# Nanobody mutations against a bacterial JAB domain-containing protein

The target is a JAB domain-containing protein from Bacteria, and the binder is a nanobody; residues in both are numbered sequentially along the chains shown.

Target sequence: MKDLFDYYEGEQERCGLIIDGAIFETPNVHPDPKEGFEIDAADVVRYIDQIEGIWHTHPGASSVLSGADKAYMEMWPDVSHFIVGLEGITEYKVENGVVLDANHIPR

Starting nanobody: DVQLQESGGGLVQAGGSLRLSCAASGSLSDYDFVGWWRQAPGKEREFVARILGGIVPLLADSVKGRFTISIDSAENTLALQMNRLKPEDTAVYYCFAYKYGFYWGQGTQVTVSS

The predicted pose of the binder on its target:
């Protein structure tokens, strides 16, 4: 997952999927992409049985999850969640309804 | 600005069933996630169930096998069927919709007596 650092650029959040260990970028369809991310539900449904992870970037900020990120992850416990920040990449997982730091890759 | 209104809460004995309903002012099919959260007194809110893209359900482990989530697209309502209820299911249940952020209903009380 170190290759997610290649997507850490620009001033807007970027996002996408992990499918078969490969990084797929999706358009950020959030109406305010500097403040949040949204993956089009059609893209999600299209790949639903193959998605291993979901990722997004925090331009100019750390890989620490926000409250909005936490709620999003809680609704999607079956996949890994990756946040790319200034200091590194943090992998989050959901176990028994609780969002946990699962791994960290320093820059 | 979708408006969400829950109904069907109440008092039930352990082992019983309830069906919650959520009516929406706009089409539920327009949202990426629709579902249910709950909050017991003095506890943090807890995810219960959601449907992704109108077709892919997911239930929290604590309710899996006992609760069922469904959408009636003709009536534009979201439902939560709750079976084999336990006292620990006692909470205010909130309907939610998500797209670019959360929209919440006002909640309906479910109380399960032992």
């Amino acid at each position: 997952m170190k290759d997610l650092f290649d997507y850490y650029e620009g001033e807007q959040e970027r996002c996408g999927l992990i499918i078969d260990g490969a990084i797929f970028e999706t358009p950020n369809v959030h109406p305010d992409p500097k403040e949040g991310f949204e993956i089009d539900a059609a893209d999600v449904v299209r790949y639903i049985d193959q998605i291993e992870g979901i990722w997004h970037t925090h331009p100019g900020a750390s890989s620490v999850l926000s409250g909005a990120d936490k709620a999003y992850m809680e609704m999607w416990p079956d996949v890994s969640h990756f946040i790319v920040g200034l200091e590194g990449i943090t992998e989050y997982k959901v176990e028994n309804g609780v969002v946990l730091d699962a791994n960290h890759i320093p820059r | 600005d979708v408006q969400l209104q829950e109904s069907g809460g109440g008092l039930v004995q352990a082992g019983g069933s309830l069906r919650l309903s959520c009516a929406a002012s706009g089409s539920l099919s327009d949202y990426d996630f629709v579902g249910w959260w709950r909050q017991a007194p003095g506890k943090e809110r807890e995810f219960v169930a959601r449907i992704l893209g109108g077709i892919v359900p997911l239930l929290a482990d604590s309710v899996k096998g006992r609760f069922t989530i469904s959408i009636d697209s003709a009536e534009n309502t979201l439902a939560l069927q709750m079976n084999r209820l336990k006292p620990e299911d006692t909470a205010v249940y909130y309907c939610f919709a998500y797209k670019y952020g959360f929209y919440w209903g006002q909640g309906t009380q479910v109380t399960v007596s032992s």

The structures and binding effects described here are all computed, not measured, and may be wrong.

## Step 1: proline in place of Leu52

The first mutation puts proline in place of Leu52 in CDR2, and its predicted effect is strongly negative. In the starting design, Leu52 lies against the target's Val44, on a helix, and Trp76, in a loop. With proline, the model cannot place the residue reliably, so its new contacts are unknown. Proline restricts the backbone and offers a smaller side chain than leucine, which probably disturbs this part of the loop. The starting design remains the template.

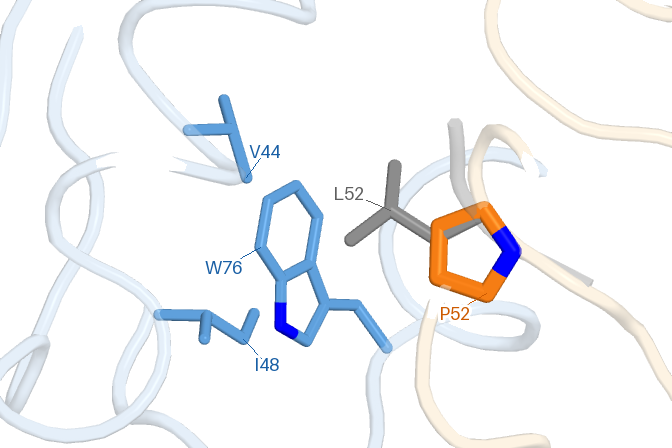
Proline in place of the binder's Leu52, laid onto the earlier design's pose, near target residues Val44, Ile48 and Trp76; old side chain gray, new one orange, target residues blue. In every panel, a dashed line is a polar contact in that particular model; the description keeps to bonds found in a majority of the models.

## Step 2: threonine in place of Phe102

Threonine in place of Phe102, in CDR3, is expected to hurt binding. Phe102 sits against the target's Ala71 and Met75, two neighbours on one helix. Threonine keeps no lasting contact with the target. The likely reason is size and polarity: threonine is small and carries a hydroxyl, whereas this patch is nonpolar and was covered by an aromatic ring. Phe102 stays in the template.

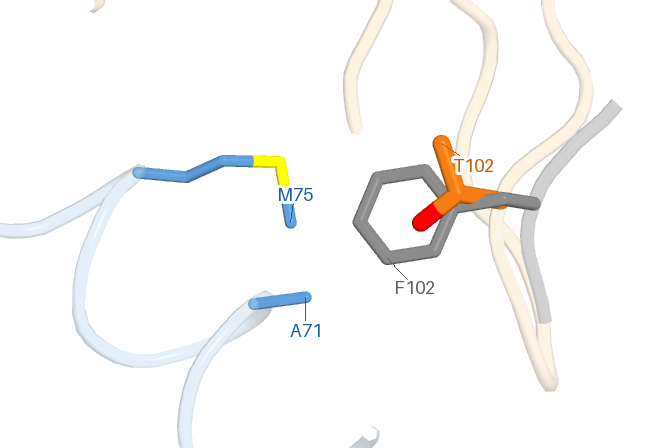
Threonine in place of the binder's Phe102, with target residues Ala71 and Met75.

## Step 3: phenylalanine in place of Asp32

Phenylalanine in place of Asp32, in CDR1, makes the modelled interaction stronger. Asp32 touches the target's Ala41 but also places a negative charge close to Glu38, which is negative too. Phe32 reaches Glu38, Ala41, Val44, Tyr72 and Trp76, while the binder's Tyr98 gives up its contact with Met75. Removing a like charge and adding a broad nonpolar ring plausibly accounts for the gain. The template now carries Phe32.

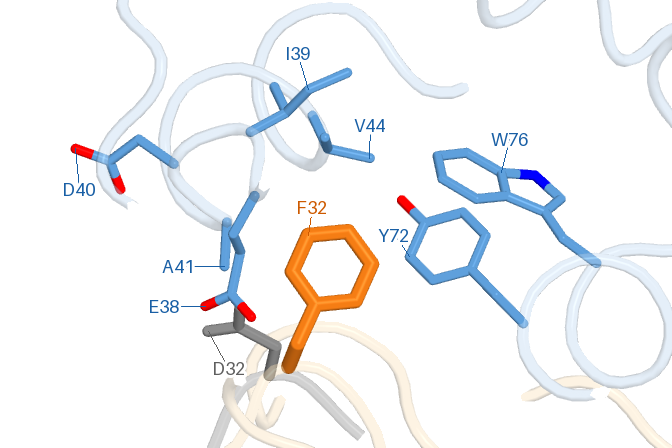
Phenylalanine in place of the binder's Asp32, among target residues Glu38, Ile39, Asp40, Ala41, Val44, Tyr72 and Trp76.

## Step 4: glutamine in place of Leu58

Glutamine in place of Leu58, in CDR2, is expected to reduce affinity by a large margin. Leu58 rests on the target's Pro77; glutamine leaves it and makes only marginal contact with Ile48 and Asp78. Elsewhere, the binder's Phe32 loses Val44, Tyr72 and Trp76. There are gains too: Arg50 meets Trp76, Leu52 meets Ile48, and Tyr98 forms a hydrogen bond with Glu38. They do not appear to compensate. A polar side chain is probably a poor partner for the nonpolar surface of Pro77. The template keeps Leu58.

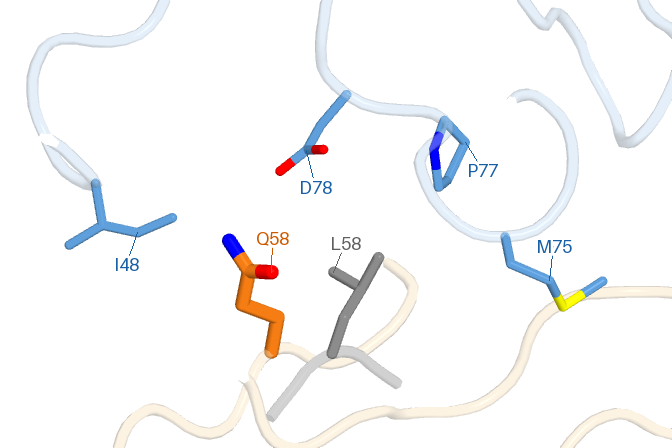
Glutamine in place of the binder's Leu58, near target residues Ile48, Met75, Pro77 and Asp78.

## Step 5: glutamate in place of Tyr98

The predicted effect of glutamate in place of Tyr98, in CDR3, is positive. Tyr98 lies against the target's Tyr72. Glu98 loses that contact and sits near Glu38, a pairing of like charges that would normally be unfavourable. Two contacts appear elsewhere, between the binder's Phe32 and the target's Ile39 and between the binder's Trp37 and the target's Ala71, but they are modest. The contacts do not really explain this improvement. Glu98 joins Phe32 in the template.

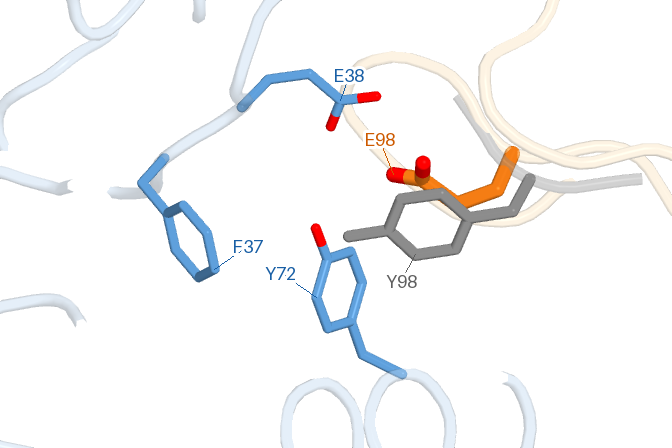
Glutamate in place of the binder's Tyr98, with target residues Phe37, Glu38 and Tyr72.

## Step 6: histidine in place of Phe33, isoleucine in place of Val56, tyrosine in place of Leu58

This step combines a CDR1 mutation, histidine in place of Phe33, with two in CDR2, isoleucine in place of Val56 and tyrosine in place of Leu58. Together they are expected to hurt badly. His33 keeps the target's Met75 and exchanges Tyr72 for Trp76. Ile56 stays on Val45 and Ile48, as Val56 was, and Tyr58 stays on Pro77. With contacts so nearly preserved, the model offers no clear reason for the drop, and the mutations cannot be judged separately. None is carried forward.

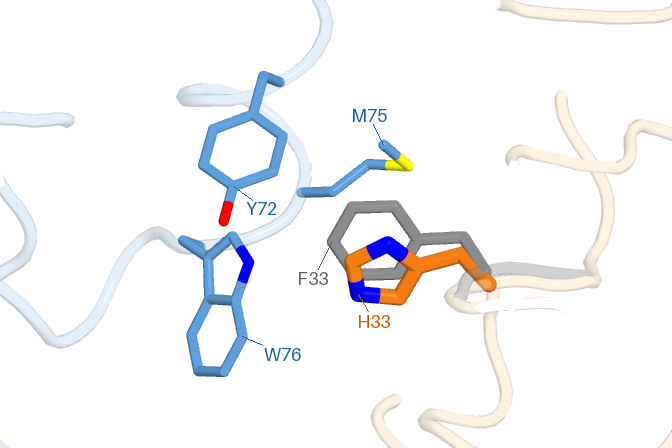
Histidine in place of the binder's Phe33 in the triple mutant, near target residues Tyr72, Met75 and Trp76.

## Step 7: histidine in place of Phe33

Histidine in place of Phe33, now alone, weakens the modelled interaction greatly. Phe33 touches the target's Tyr72 and Met75, and His33 holds only Met75. The binder's Glu98 picks up Tyr72 instead. Losing the aromatic neighbour may contribute, though one missing contact seems a thin explanation for so large an effect. Phe33 stays in the template.

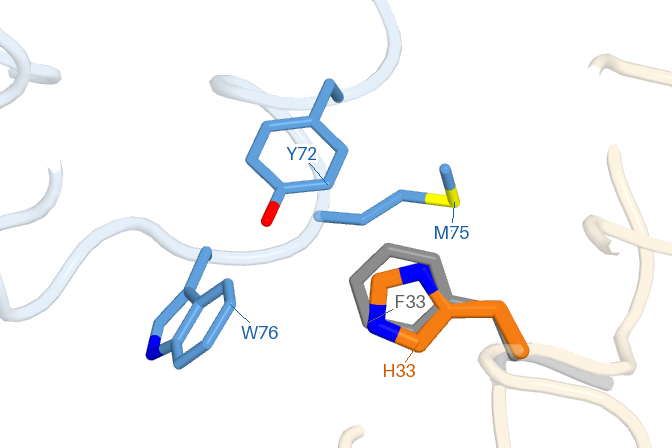
Histidine in place of the binder's Phe33 as a single mutation, with target residues Tyr72, Met75 and Trp76.

## Step 8: isoleucine in place of Leu52

Isoleucine in place of Leu52 leaves predicted binding about where it was. Ile52 keeps both of its partners, the target's Val44 and Trp76. Around it, the binder's Phe33 gains Trp76, Phe47 gains Pro77 and Ile55 gains Val45, while Trp37 loses Ala71 and Tyr100 loses Val29. Leucine and isoleucine are nonpolar and equal in atom count, so a near-neutral exchange is reasonable. The template is unchanged and retains Leu52.

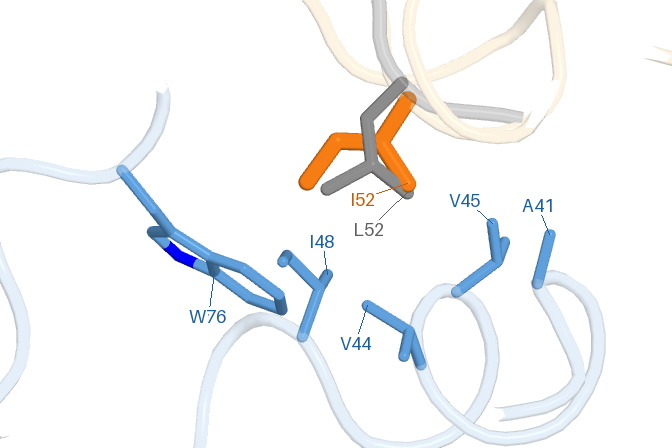
Isoleucine in place of the binder's Leu52, near target residues Ala41, Val44, Val45, Ile48 and Trp76.

## Step 9: histidine in place of Phe33, isoleucine in place of Leu52, tyrosine in place of Leu58

Three mutations enter together: histidine in place of Phe33, isoleucine in place of Leu52 and tyrosine in place of Leu58. The combination is expected to enhance affinity. His33 again keeps only the target's Met75. Ile52 stays on Val44 and trades Trp76 for Val45, while Tyr58 covers Trp76 as well as Pro77. The binder's Arg45 gains a salt bridge with Glu74, and Phe32 shifts, gaining Val29 and Asp40 but losing Ile39, Val44 and Tyr72.

Tyr58's wider aromatic contact may help, but credit cannot be divided. Compared with step 6, this design has Ile52 and keeps Val56, and either difference could matter. All three mutations enter the template.

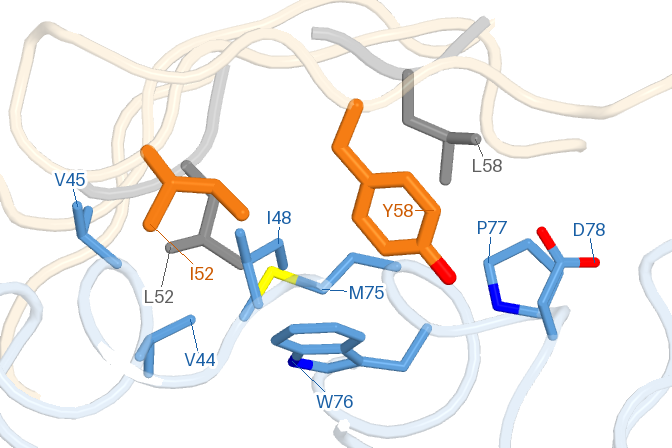
Isoleucine in place of the binder's Leu52 and tyrosine in place of Leu58, among target residues Val44, Val45, Ile48, Met75, Trp76, Pro77 and Asp78.

## Step 10: leucine in place of Tyr100

Leucine in place of Tyr100, in CDR3, has a strongly negative predicted effect. Tyr100 spans the target's loop residues Val29, His30, Pro31 and Glu38, and its backbone hydrogen-bonds to Glu38. Leu100 retains only His30 and Pro31. Leucine is nonpolar but lacks the aromatic ring, which probably leaves it too small to cover the same stretch. Tyr100 stays.

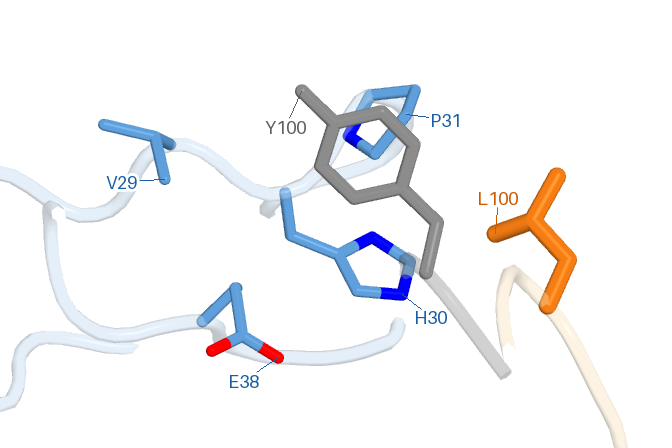
Leucine in place of the binder's Tyr100, with target residues Val29, His30, Pro31 and Glu38.

## Step 11: arginine in place of Phe32, leucine in place of Arg50, leucine in place of Tyr58

Here arginine replaces Phe32 in CDR1, and leucine replaces both Arg50 and Tyr58 in CDR2. As a set, they are expected to reduce affinity sharply. In the template, Phe32 touches the target's Val29, Glu38, Asp40 and Ala41; Arg50 hydrogen-bonds to the backbone of Met75 and also contacts Met75 and Trp76; Tyr58 covers Trp76 and Pro77. The model gives no dependable placement for the replacements, so the loss cannot be assigned to any one of them. The template is unchanged.

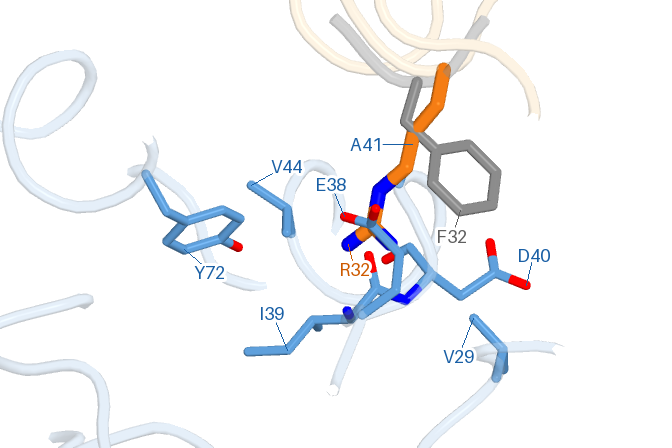
Arginine in place of the binder's Phe32, laid onto the earlier design's pose, near target residues Val29, Glu38, Ile39, Asp40, Ala41, Val44 and Tyr72.

## Step 12: asparagine in place of Phe32, alanine in place of Tyr58, tyrosine in place of Glu98

Asparagine in place of Phe32, alanine in place of Tyr58 and tyrosine in place of Glu98 are tried together, and the modelled interaction gets much weaker. Asn32 hydrogen-bonds to the target's Glu38 and touches Ala41, but loses Val29 and Asp40. Ala58 only grazes Met75. Tyr98 meets Tyr72 and Met75 and removes the like charge near Glu38. The binder's Arg45 also loses its salt bridge with Glu74.

The shrinkage at positions 32 and 58 is a plausible cause, though the three effects remain entangled. The template keeps Phe32, Tyr58 and Glu98.

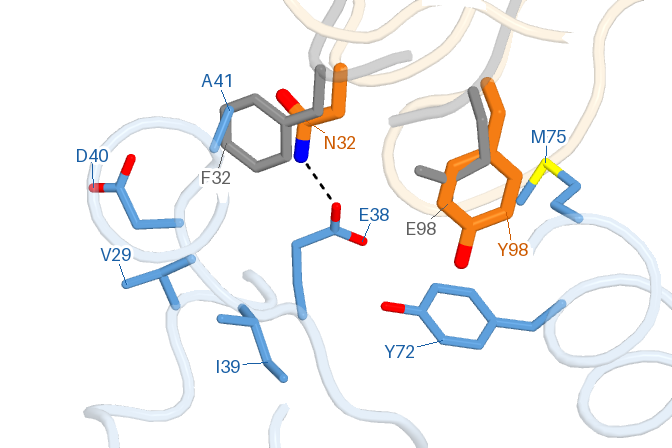
Asparagine in place of the binder's Phe32 and tyrosine in place of Glu98, with target residues Val29, Glu38, Ile39, Asp40, Ala41, Tyr72 and Met75.

## Step 13: methionine in place of Phe32

Methionine in place of Phe32 is expected to hurt considerably. It still reaches the target's Glu38, Asp40 and Ala41, but not Val29, and the binder's Glu98 loses Met75. Methionine is nonpolar and fairly long, so the missing aromatic ring is the likeliest difference. Phe32 remains.

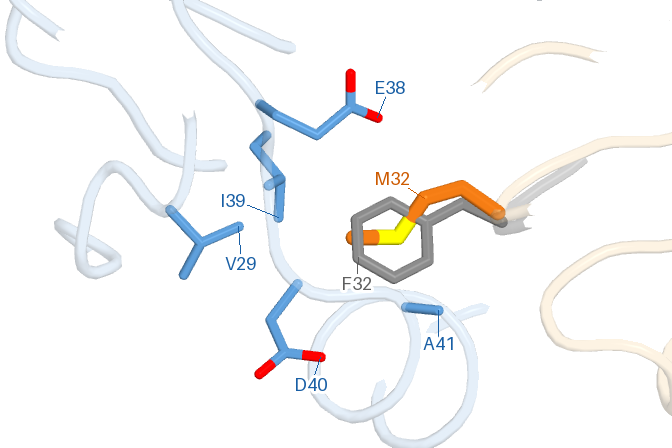
Methionine in place of the binder's Phe32, near target residues Val29, Glu38, Ile39, Asp40 and Ala41.

## Step 14: glutamine in place of Tyr100

With glutamine in place of Tyr100, predicted affinity falls steeply. Of Tyr100's four target partners, only Pro31 is left, and the backbone hydrogen bond to Glu38 disappears. The binder's Phe102 also loses Tyr72. Glutamine has polarity but no ring, and probably cannot replace tyrosine's broad surface. The template holds on to Tyr100.

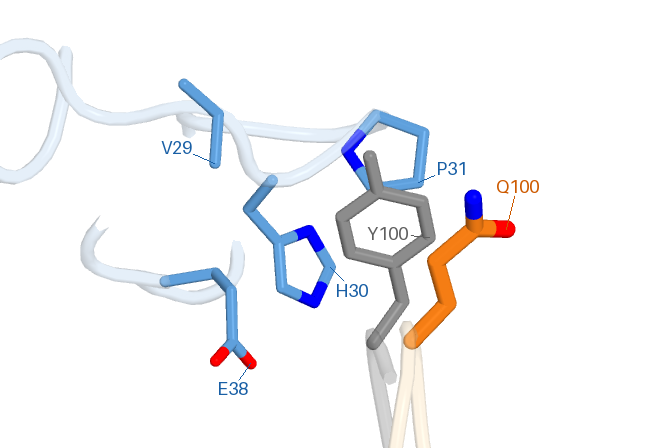
Glutamine in place of the binder's Tyr100, with target residues Val29, His30, Pro31 and Glu38.

## Step 15: glycine in place of Tyr58

Glycine in place of Tyr58 has a large negative predicted effect. Without a side chain, position 58 has no stable contact with the target, so Trp76 and Pro77 lose their aromatic partner. The binder's Arg50 loses its packing against Met75 and Trp76, and Arg45 loses its salt bridge with Glu74; Phe47 gains contact with Glu74. The missing side chain is the probable origin of the loss. Tyr58 stays.

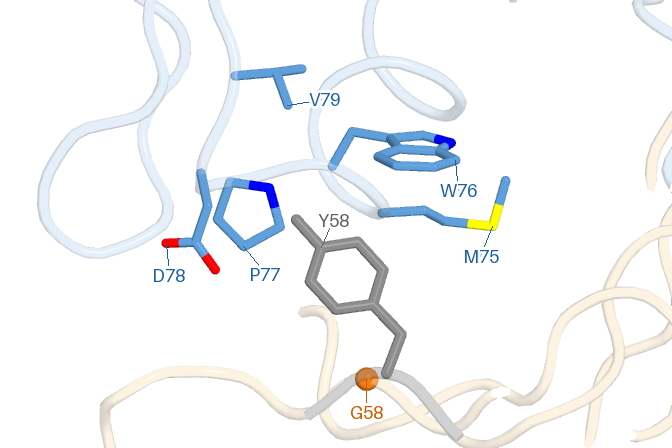
Glycine in place of the binder's Tyr58, near target residues Met75, Trp76, Pro77, Asp78 and Val79.

## Step 16: histidine in place of Tyr100

Histidine in place of Tyr100 is expected to reduce affinity. His100 keeps the target's His30, Pro31 and Glu38, along with the backbone hydrogen bond to Glu38, and adds another hydrogen bond to that residue. It loses Val29. Its ring is smaller than tyrosine's, which may explain the reduced coverage. The template retains Tyr100.

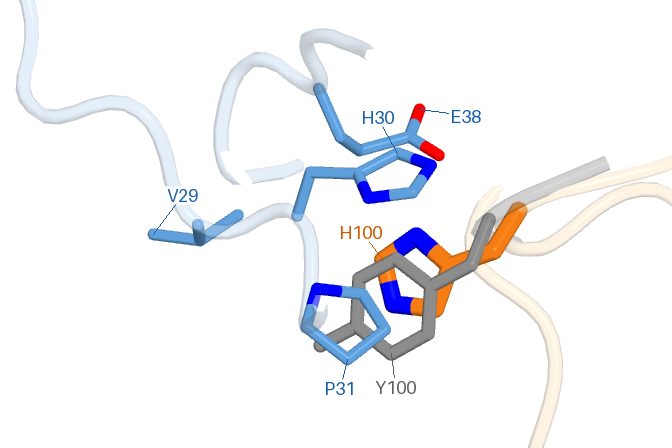
Histidine in place of the binder's Tyr100, with target residues Val29, His30, Pro31 and Glu38.

## Step 17: valine in place of Arg50

Valine in place of Arg50 makes the modelled interaction much weaker. Arg50's side chain hydrogen-bonds to the backbone of the target's Met75 and lies against Met75 and Trp76. Val50 keeps only the Met75 contact. Nearby, the binder's Ile52 and Val56 both lose Val45. Valine is short and cannot form a side-chain hydrogen bond, a likely reason for the drop. Arg50 stays.

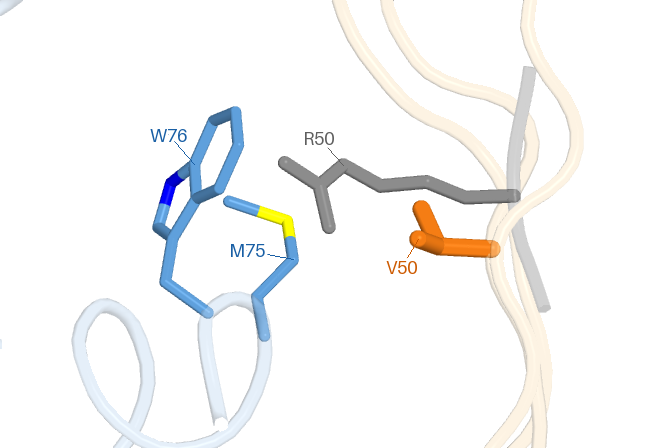
Valine in place of the binder's Arg50, with target residues Met75 and Trp76.

## The final design

The best design overall is the template set in step 9. It carries Phe32, His33, Ile52, Tyr58 and Glu98, and its predicted binding is far better than that of the starting design.

Final nanobody: DVQLQESGGGLVQAGGSLRLSCAASGSLSDYFHVGWWRQAPGKEREFVARIIGGIVPYLADSVKGRFTISIDSAENTLALQMNRLKPEDTAVYYCFAEKYGFYWGQGTQVTVSS

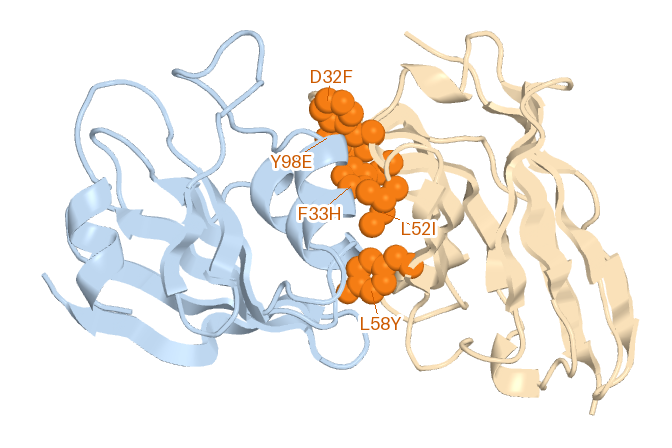
The whole final complex, target pale blue and binder pale orange, with side chains that differ from the starting design shown as orange spheres.

## What this target wants from a binder

The predictions favor aromatic side chains at three binder positions. Tyr100 covers the target's Val29, His30, Pro31 and Glu38, and leucine, glutamine and histidine all do worse there, histidine less severely. Phe32 is preferred over aspartate and methionine; arginine and asparagine also appear in failed combinations. At position 58, tyrosine suits Trp76 and Pro77, while glycine and, in the earlier leucine-bearing template, glutamine are strongly disfavored.

Arg50 is best kept for its hydrogen bond to the backbone of Met75, and Phe102 for its nonpolar cover of the helix. Position 52 accepts leucine or isoleucine, but not proline.

Two lessons remain uncertain. His33 is harmful alone yet part of the best combination, so its value depends on its neighbours. Glu98 is favored over Tyr98 despite lying near Glu38, and the contacts do not show why. Overall, the predictions advise against small or polar replacements where aromatic rings meet the target, and against judging a mutation apart from its surroundings.